Student: The target is a polyketide cyclase from Alphaproteobacteria: MRQVKTSINIGCSPGDIWRVLMDFPAYADWNPYIEQIVGVPAPGHKLRVTFTLPNGKRKIVRPRVSKLDIRRELRWYSSGFLPGMLRSEYVIRIVSRGAMGSTFYQDQIFSGLMLPLMAGGLLANAQGGLEAMNEALKRRCEDGPEMIEAPYPEALAQPA

The starting design is this minibinder: SEESPELRELLRRGEEYLREHGPEIVEREGERMFKKELSLEELFFWTAAFLAAHQETGDLKFRKMAKEYFEKVQELEEELWEKEEENQ

A model of the two together, with the target as the first chain:
């Protein structure tokens, strides 16, 4: 078993981060690593996930969701057509830091008989991809628009 | 999976095929291609056979072949999933 584990501090609440992560139709607008997710992110359901790897290649997988803990964790796994040959697991977790925001954890875990032969490319692509996504997620969350600013009248200028 | 006896026989046949025929992959138009179109079962068989040959001999040629056959399986998975998208 081999894994890549990453984390990043984001100055937003778990709810704000979760909202960005669950907005699957918008992924192509900001996410350099996951171009598309299609499906319902509920345990037992399959997704179709399109990765854009740092080496420039695209990879499409049909993982099954294993865990959904709203605003805390999403987990899925894929074994492909040949069970036992190569298993990939993807994990995101959000931990609140209170007023300081949140820590976002993102991991990929690989196992199976082909892993010794595939590991070099898998680990390098995962490391680069997860880190690029972490930075992009941070920017997307921290630069998000404020709906409150749309109105402007004098009543909205009053202190709360 | 559950295919123990059938899989073992396929792996044994793969070792024999490897000894007689060598690699099934050629390069055409800048792409690596199989000499013939293989079924998923044949691709699985050759992936497992080349992996076993690499583990037994340490020969990097078999490592390369096992990886190439497995990558073809992954390509077929993607093609299937692209067709499912078109039909949905």
């Amino acid at each position: 078993m081999r894994q890549v584990k990453t984390s990043i501090n984001i100055g937003c609440s778990p709810g704000d981060i979760w909202r960005v992560l669950m907005d699957f139709p918008a992924y192509a607008d900001w996410n350099p690593y996951i171009e598309q997710i299609v499906g319902v992110p509920a345990p037992g359901h399959k997704l179709r996930v399109t990765f854009t790897l740092p080496n420039g290649k695209r990879k499409i997988v049909r993982p099954r969701v294993s865990k959904l803990d709203i605003r805390r964790e999403l987990r899925w796994y894929s074994s492909g057509f040949l069970p036992g040959m190569l298993r990939s697991e993807y994990v995101i977790r959000i931990v609140s830091r209170g007023a300081m925001g949140s820590t976002f954890y993102q991991d990929q875990i690989f196992s199976g008989l082909m892993l010794p032969l595939m590991a070099g490319g898998l680990l390098a692509n995962a490391q680069g991809g997860l880190e690029a996504m972490n930075e992009a997620l941070k920017r997307r969350c921290e630069d998000g628009p404020e709906m409150i600013e749309a109105p402007y009248p004098e009543a909205l200028a009053q202190p709360a | 999976s559950e295919e123990s006896p059938e899989l073992r026989e396929l792996l044994r046949r793969g070792e024999e095929y490897l000894r007689e025929h060598g690699p099934e992959i050629v390069e055409r138009e800048g792409e690596r291609m199989f000499k013939k179109e293989l079924s998923l079962e044949e691709l699985f068989f050759w992936t497992a056979a080349f992996l076993a040959a690499h583990q037994e001999t340490g020969d990097l040629k078999f490592r390369k072949m096992a990886k190439e056959y497995f990558e073809k399986v992954q390509e077929l998975e993607e093609e299937l999933w692209e067709k499912e998208e078109e039909n949905q």

How does it sit on the target?

Tutor: The predictions give it no reliable placement. All structures here, and all verdicts on whether binding rises, falls or holds, are computed rather than measured. Each variant is compared with the parent, the best design so far.

Student: Would swapping the parent for the E77->V variant improve predicted binding?

Tutor: No, it's a setback. The binder's fourth helix loses a charge, but neither version settles on the target, so contacts cannot explain it.

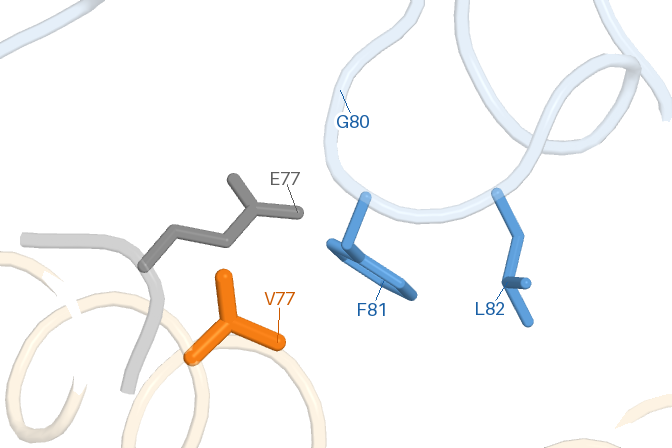
E77->V near target G80, F81 and L82, with the old side chain gray, the new one orange and target residues blue. Each close-up shows one of several predicted models, with close polar atoms joined by dashes; some don't hold up in repeat predictions, and the text doesn't count them.

Student: Is K67->G expected to bind worse?

Tutor: Yes, worse, again with no dependable pose. Glycine may loosen that same helix.

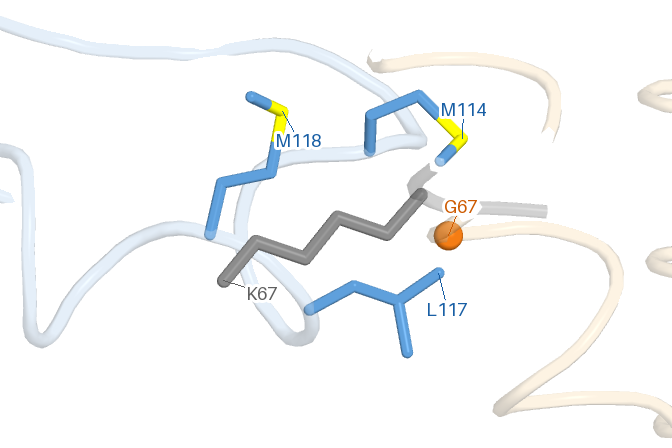
K67->G near target M114, L117 and M118.

Student: Is F70->S worse than the parent in the predictions?

Tutor: No, they're comparable. Removing this ring from helix 4 changes little while the binder has no defined interface.

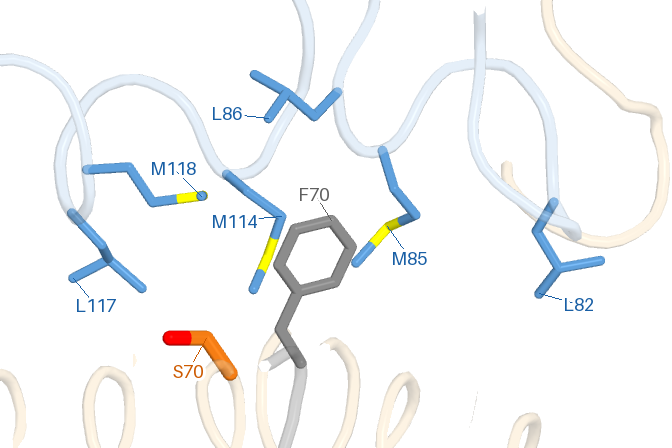
F70->S near target L82, M85, L86, M114, L117 and M118.

Student: Would F70->W + W81->F improve predicted binding?

Tutor: Yes, greatly, and this becomes the parent. A credible pose appears, with the binder's W70 nestled among target M85, L86, M114 and M118, and the binder's F81 against target R62 and the target's own F81. Tryptophan's broad ring plausibly suits those flexible, greasy side chains, though the mutations arrive together and neither can take sole credit.

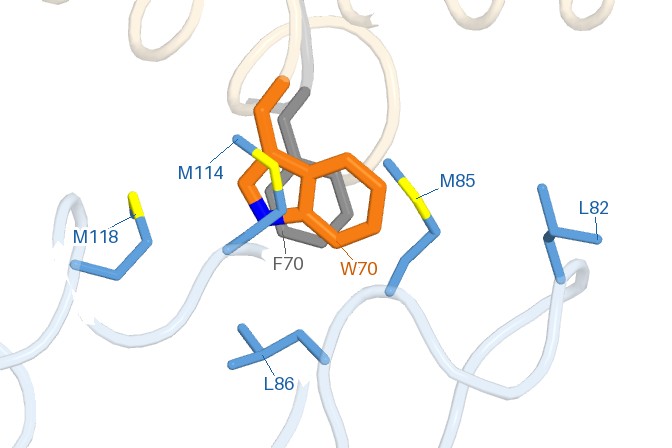
F70->W near target L82, M85, L86, M114 and M118.

Student: Is S4->R going to bind worse in the model?

Tutor: Yes, far worse. S4, in a binder loop, only grazes target L82 and P83, yet with arginine the pose becomes uncertain. A long, charged side chain may not fit beside that nonpolar loop.

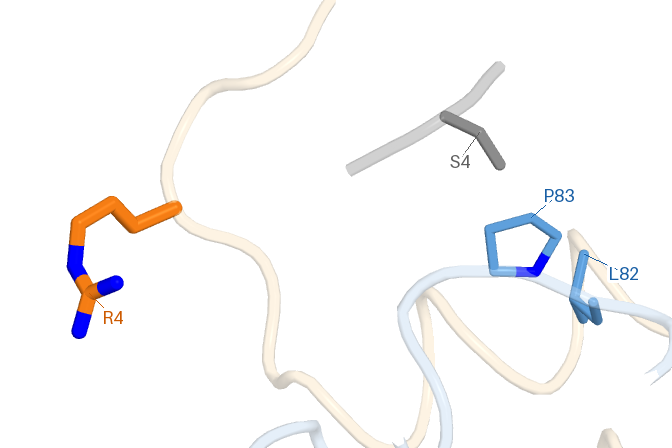
S4->R, laid onto the parent's pose, near target L82 and P83.

Student: Is E71->L + E78->L predicted to be weaker than the parent?

Tutor: Yes, much weaker, with no clear placement. In helix 4, E71 only brushes target M118, and E78 target I60. Leucine might seem a good match for those neighbours, but the glutamates may matter for their charge.

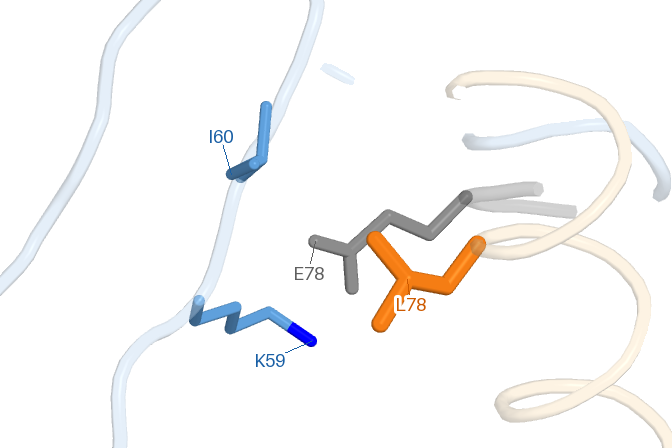
E78->L near target K59 and I60.

Student: Would moving to R63->E + F81->M help predicted binding?

Tutor: No, it's a large setback, and the pose is lost. The parent's R63, in helix 4, hydrogen-bonds to the backbone of target P116 and leans on L117. Glutamate cannot donate that bond, and methionine gives up the ring facing target R62 and F81. Either could be responsible.

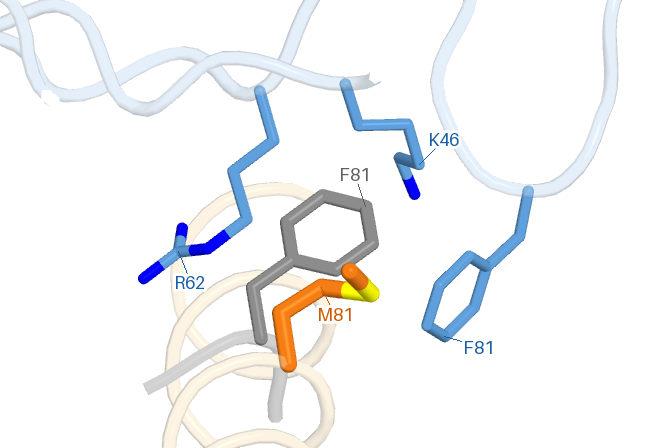
F81->M near target K46, R62 and F81.

Student: Is E78->L + F81->Y expected to bind worse?

Tutor: Yes, far worse. The light touch on target I60 and the ring contacts with R62 and F81 give way to an unresolved pose. Tyrosine adds only a hydroxyl, but we cannot convict it, since E78->L also appears in an earlier losing pair.

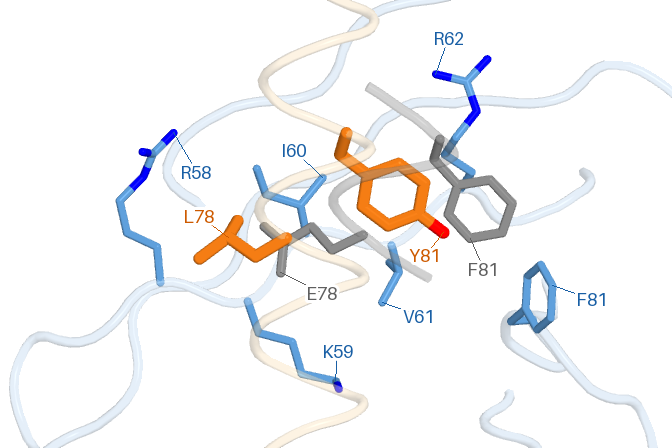
E78->L + F81->Y near target R58, K59, I60, V61, R62 and F81.

Student: Is E78->Q alone worse than the parent, as modelled?

Tutor: Yes, much worse. Glutamine lies against target I60, which glutamate only skims, and hydrogen-bonds to its backbone. But the binder shifts, gaining contacts with target L82 and M85 while its L7 leaves G84 and M85 and its L11 leaves L113. Every variant that neutralizes position 78 suffers, suggesting that its negative charge suits the basic stretch around target K59 and R62.

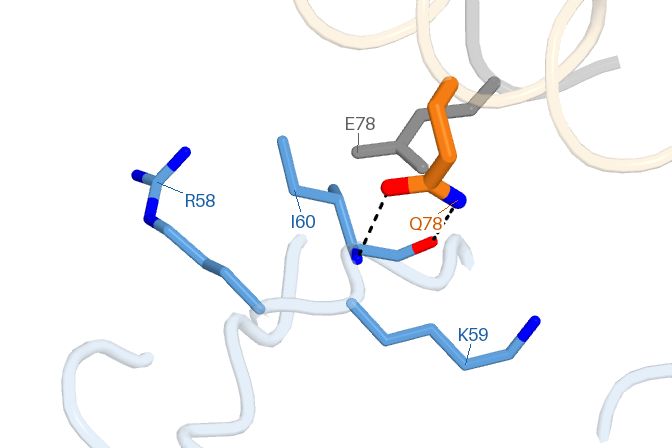
E78->Q near target R58, K59 and I60.

Student: Would taking F44->Y improve the prediction?

Tutor: No, it's a lateral change, so the parent stays. In helix 3, either ring rests on target L82 and M85. Tyrosine adds a hydrogen bond to the L82 backbone, which may merely repay the cost of taking its hydroxyl out of water.

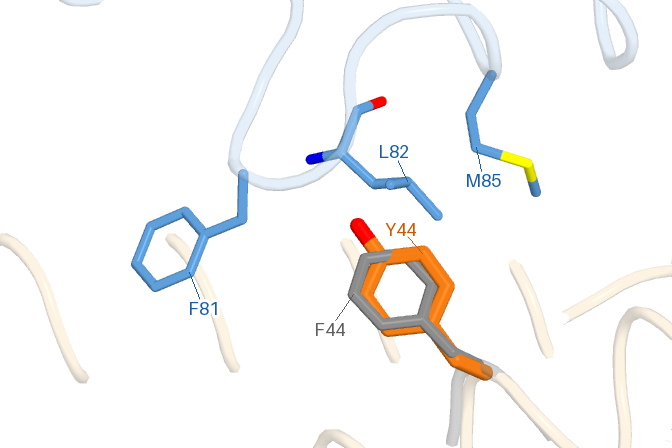
F44->Y near target F81, L82 and M85.

Student: Is G14->V going to bind worse, by the predictions?

Tutor: No, better, and it becomes the parent. Neither residue at this helix 1 position keeps contact with the target, so the effect is probably indirect, perhaps a firmer helix or fuller binder core. The binder's S4 now meets target P83 and hydrogen-bonds to its backbone, while contacts drop out between binder L7 and target M85, L11 and L113, and K67 and M118.

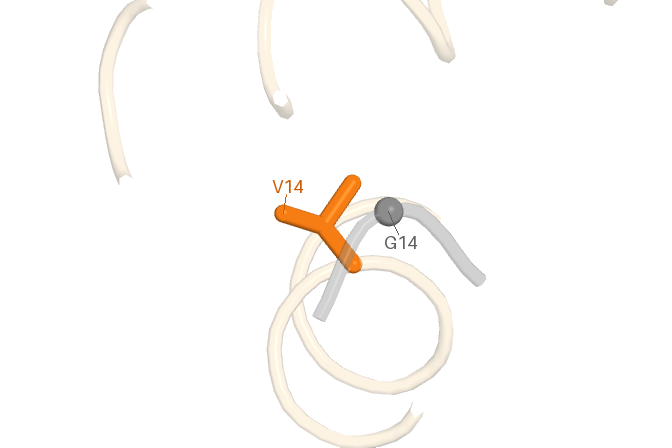
G14->V, with no target residue close enough to be drawn.

Student: Is L40->F + F81->I computed to be worse than this parent?

Tutor: No, they're comparable, and the parent is kept. Position 40, in helix 3, touches target F81 either way. Isoleucine at 81 keeps target R62 and trades the target's F81 for I60 and V61, while binder E82 also reaches I60. Meanwhile, target R62 loses its salt bridge to binder E78 and its contact with E85. The gains and losses may cancel.

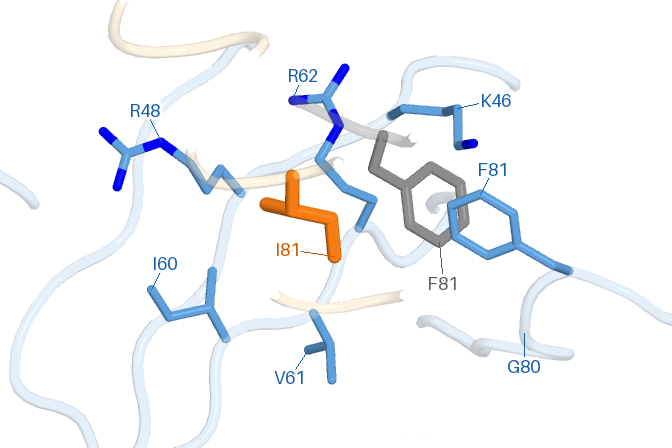
F81->I near target K46, R48, I60, V61, R62, G80 and F81.

Student: Would L40->F + A66->D be a predicted improvement?

Tutor: No, a setback. Position 40 still meets target F81, and position 66, in helix 4, still just skims M114 and L117. Despite new contacts with target I60, V61 and M85, binder L51 loses M114, and E78 and E85 again lose their hold on R62. I suspect the aspartate, a charge beside greasy residues, but it is never tried alone.

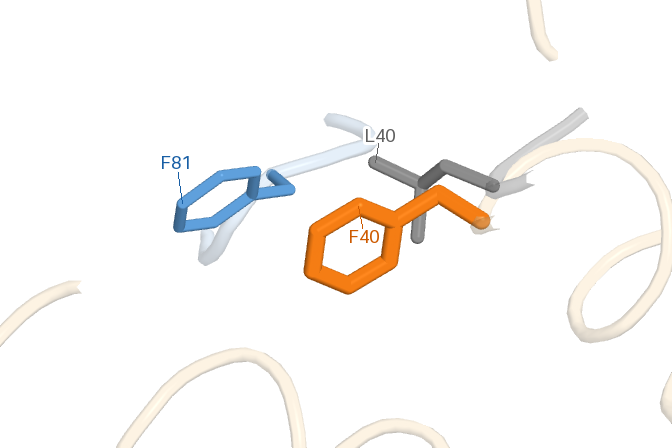
L40->F near target F81.

Student: Is E6->V + F44->R expected to bind worse?

Tutor: Yes, far worse, with no trustworthy pose. In the parent, E6 in helix 1 lies against target L82, and F44 covers F81, L82 and M85. Arginine seems ill suited to a nonpolar spot where both aromatic rings work, though valine may contribute too.

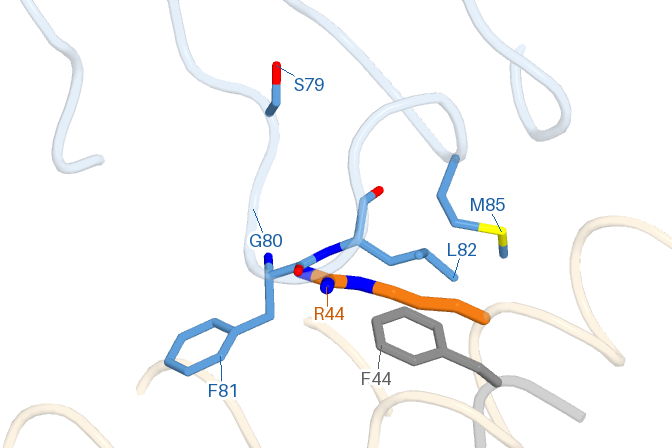
F44->R, laid onto the parent's pose, near target S79, G80, F81, L82 and M85.

Student: Is R63->V + W70->H weaker than the parent in the model?

Tutor: Yes, much weaker. Valine keeps arginine's contact with target L117, but histidine holds only M114 and M118, giving up M85 and L86. New contacts from binder K67 to the target's L117 backbone and from E77 to G80 don't compensate. The smaller, more polar ring probably underfills the patch, although its effect isn't isolated.

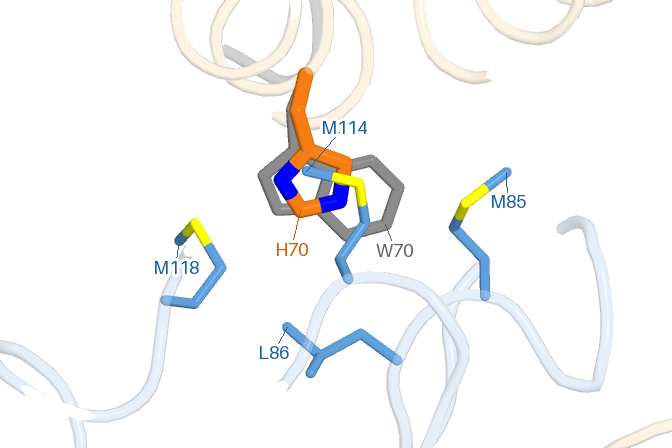
W70->H near target M85, L86, M114 and M118.

Student: Which design comes out best overall?

Tutor: The one carrying G14->V + F70->W + W81->F, with a confidently modelled interface and far better predicted binding than the start: SEESPELRELLRRVEEYLREHGPEIVEREGERMFKKELSLEELFFWTAAFLAAHQETGDLKFRKMAKEYWEKVQELEEELFEKEEENQ

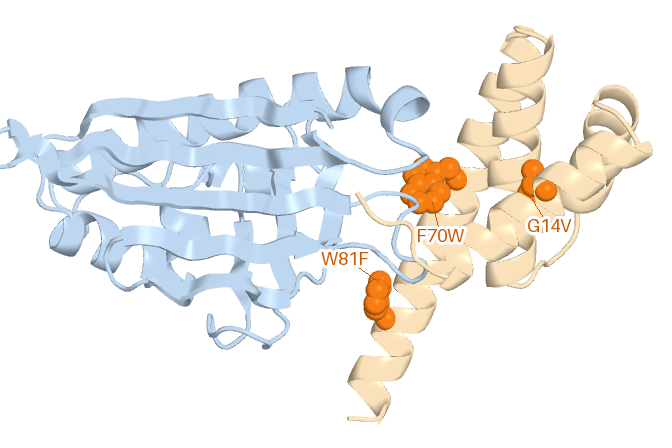
The final complex, with the target pale blue, the binder pale orange and side chains that differ from the start as orange spheres.

Student: So what does this target want from a binder?

Tutor: The predictions favor nonpolar coverage of its F81 to L86 loop and its L113 to M118 stretch. On the binder, that means tryptophan at 70, phenylalanine or tyrosine at 44, and support from L7, L40, T47, L51 and L80, with R63 and K67 lying along target L117. Position 81 suits phenylalanine, though isoleucine is tolerated alongside L40->F.

At the edges, they favor glutamates at 78 and 85 for salt bridges with target R62, and S4 and E77 for hydrogen bonds to the backbone of target P83 and F81. Away from the interface, valine beats glycine at 14.

They argue against arginine at 4 and neutralizing E78. Less certainly, since these mutations come in pairs, avoid a charge at 44 or 66 and histidine at 70. An added hydrogen bond alone is no promise of better predicted binding.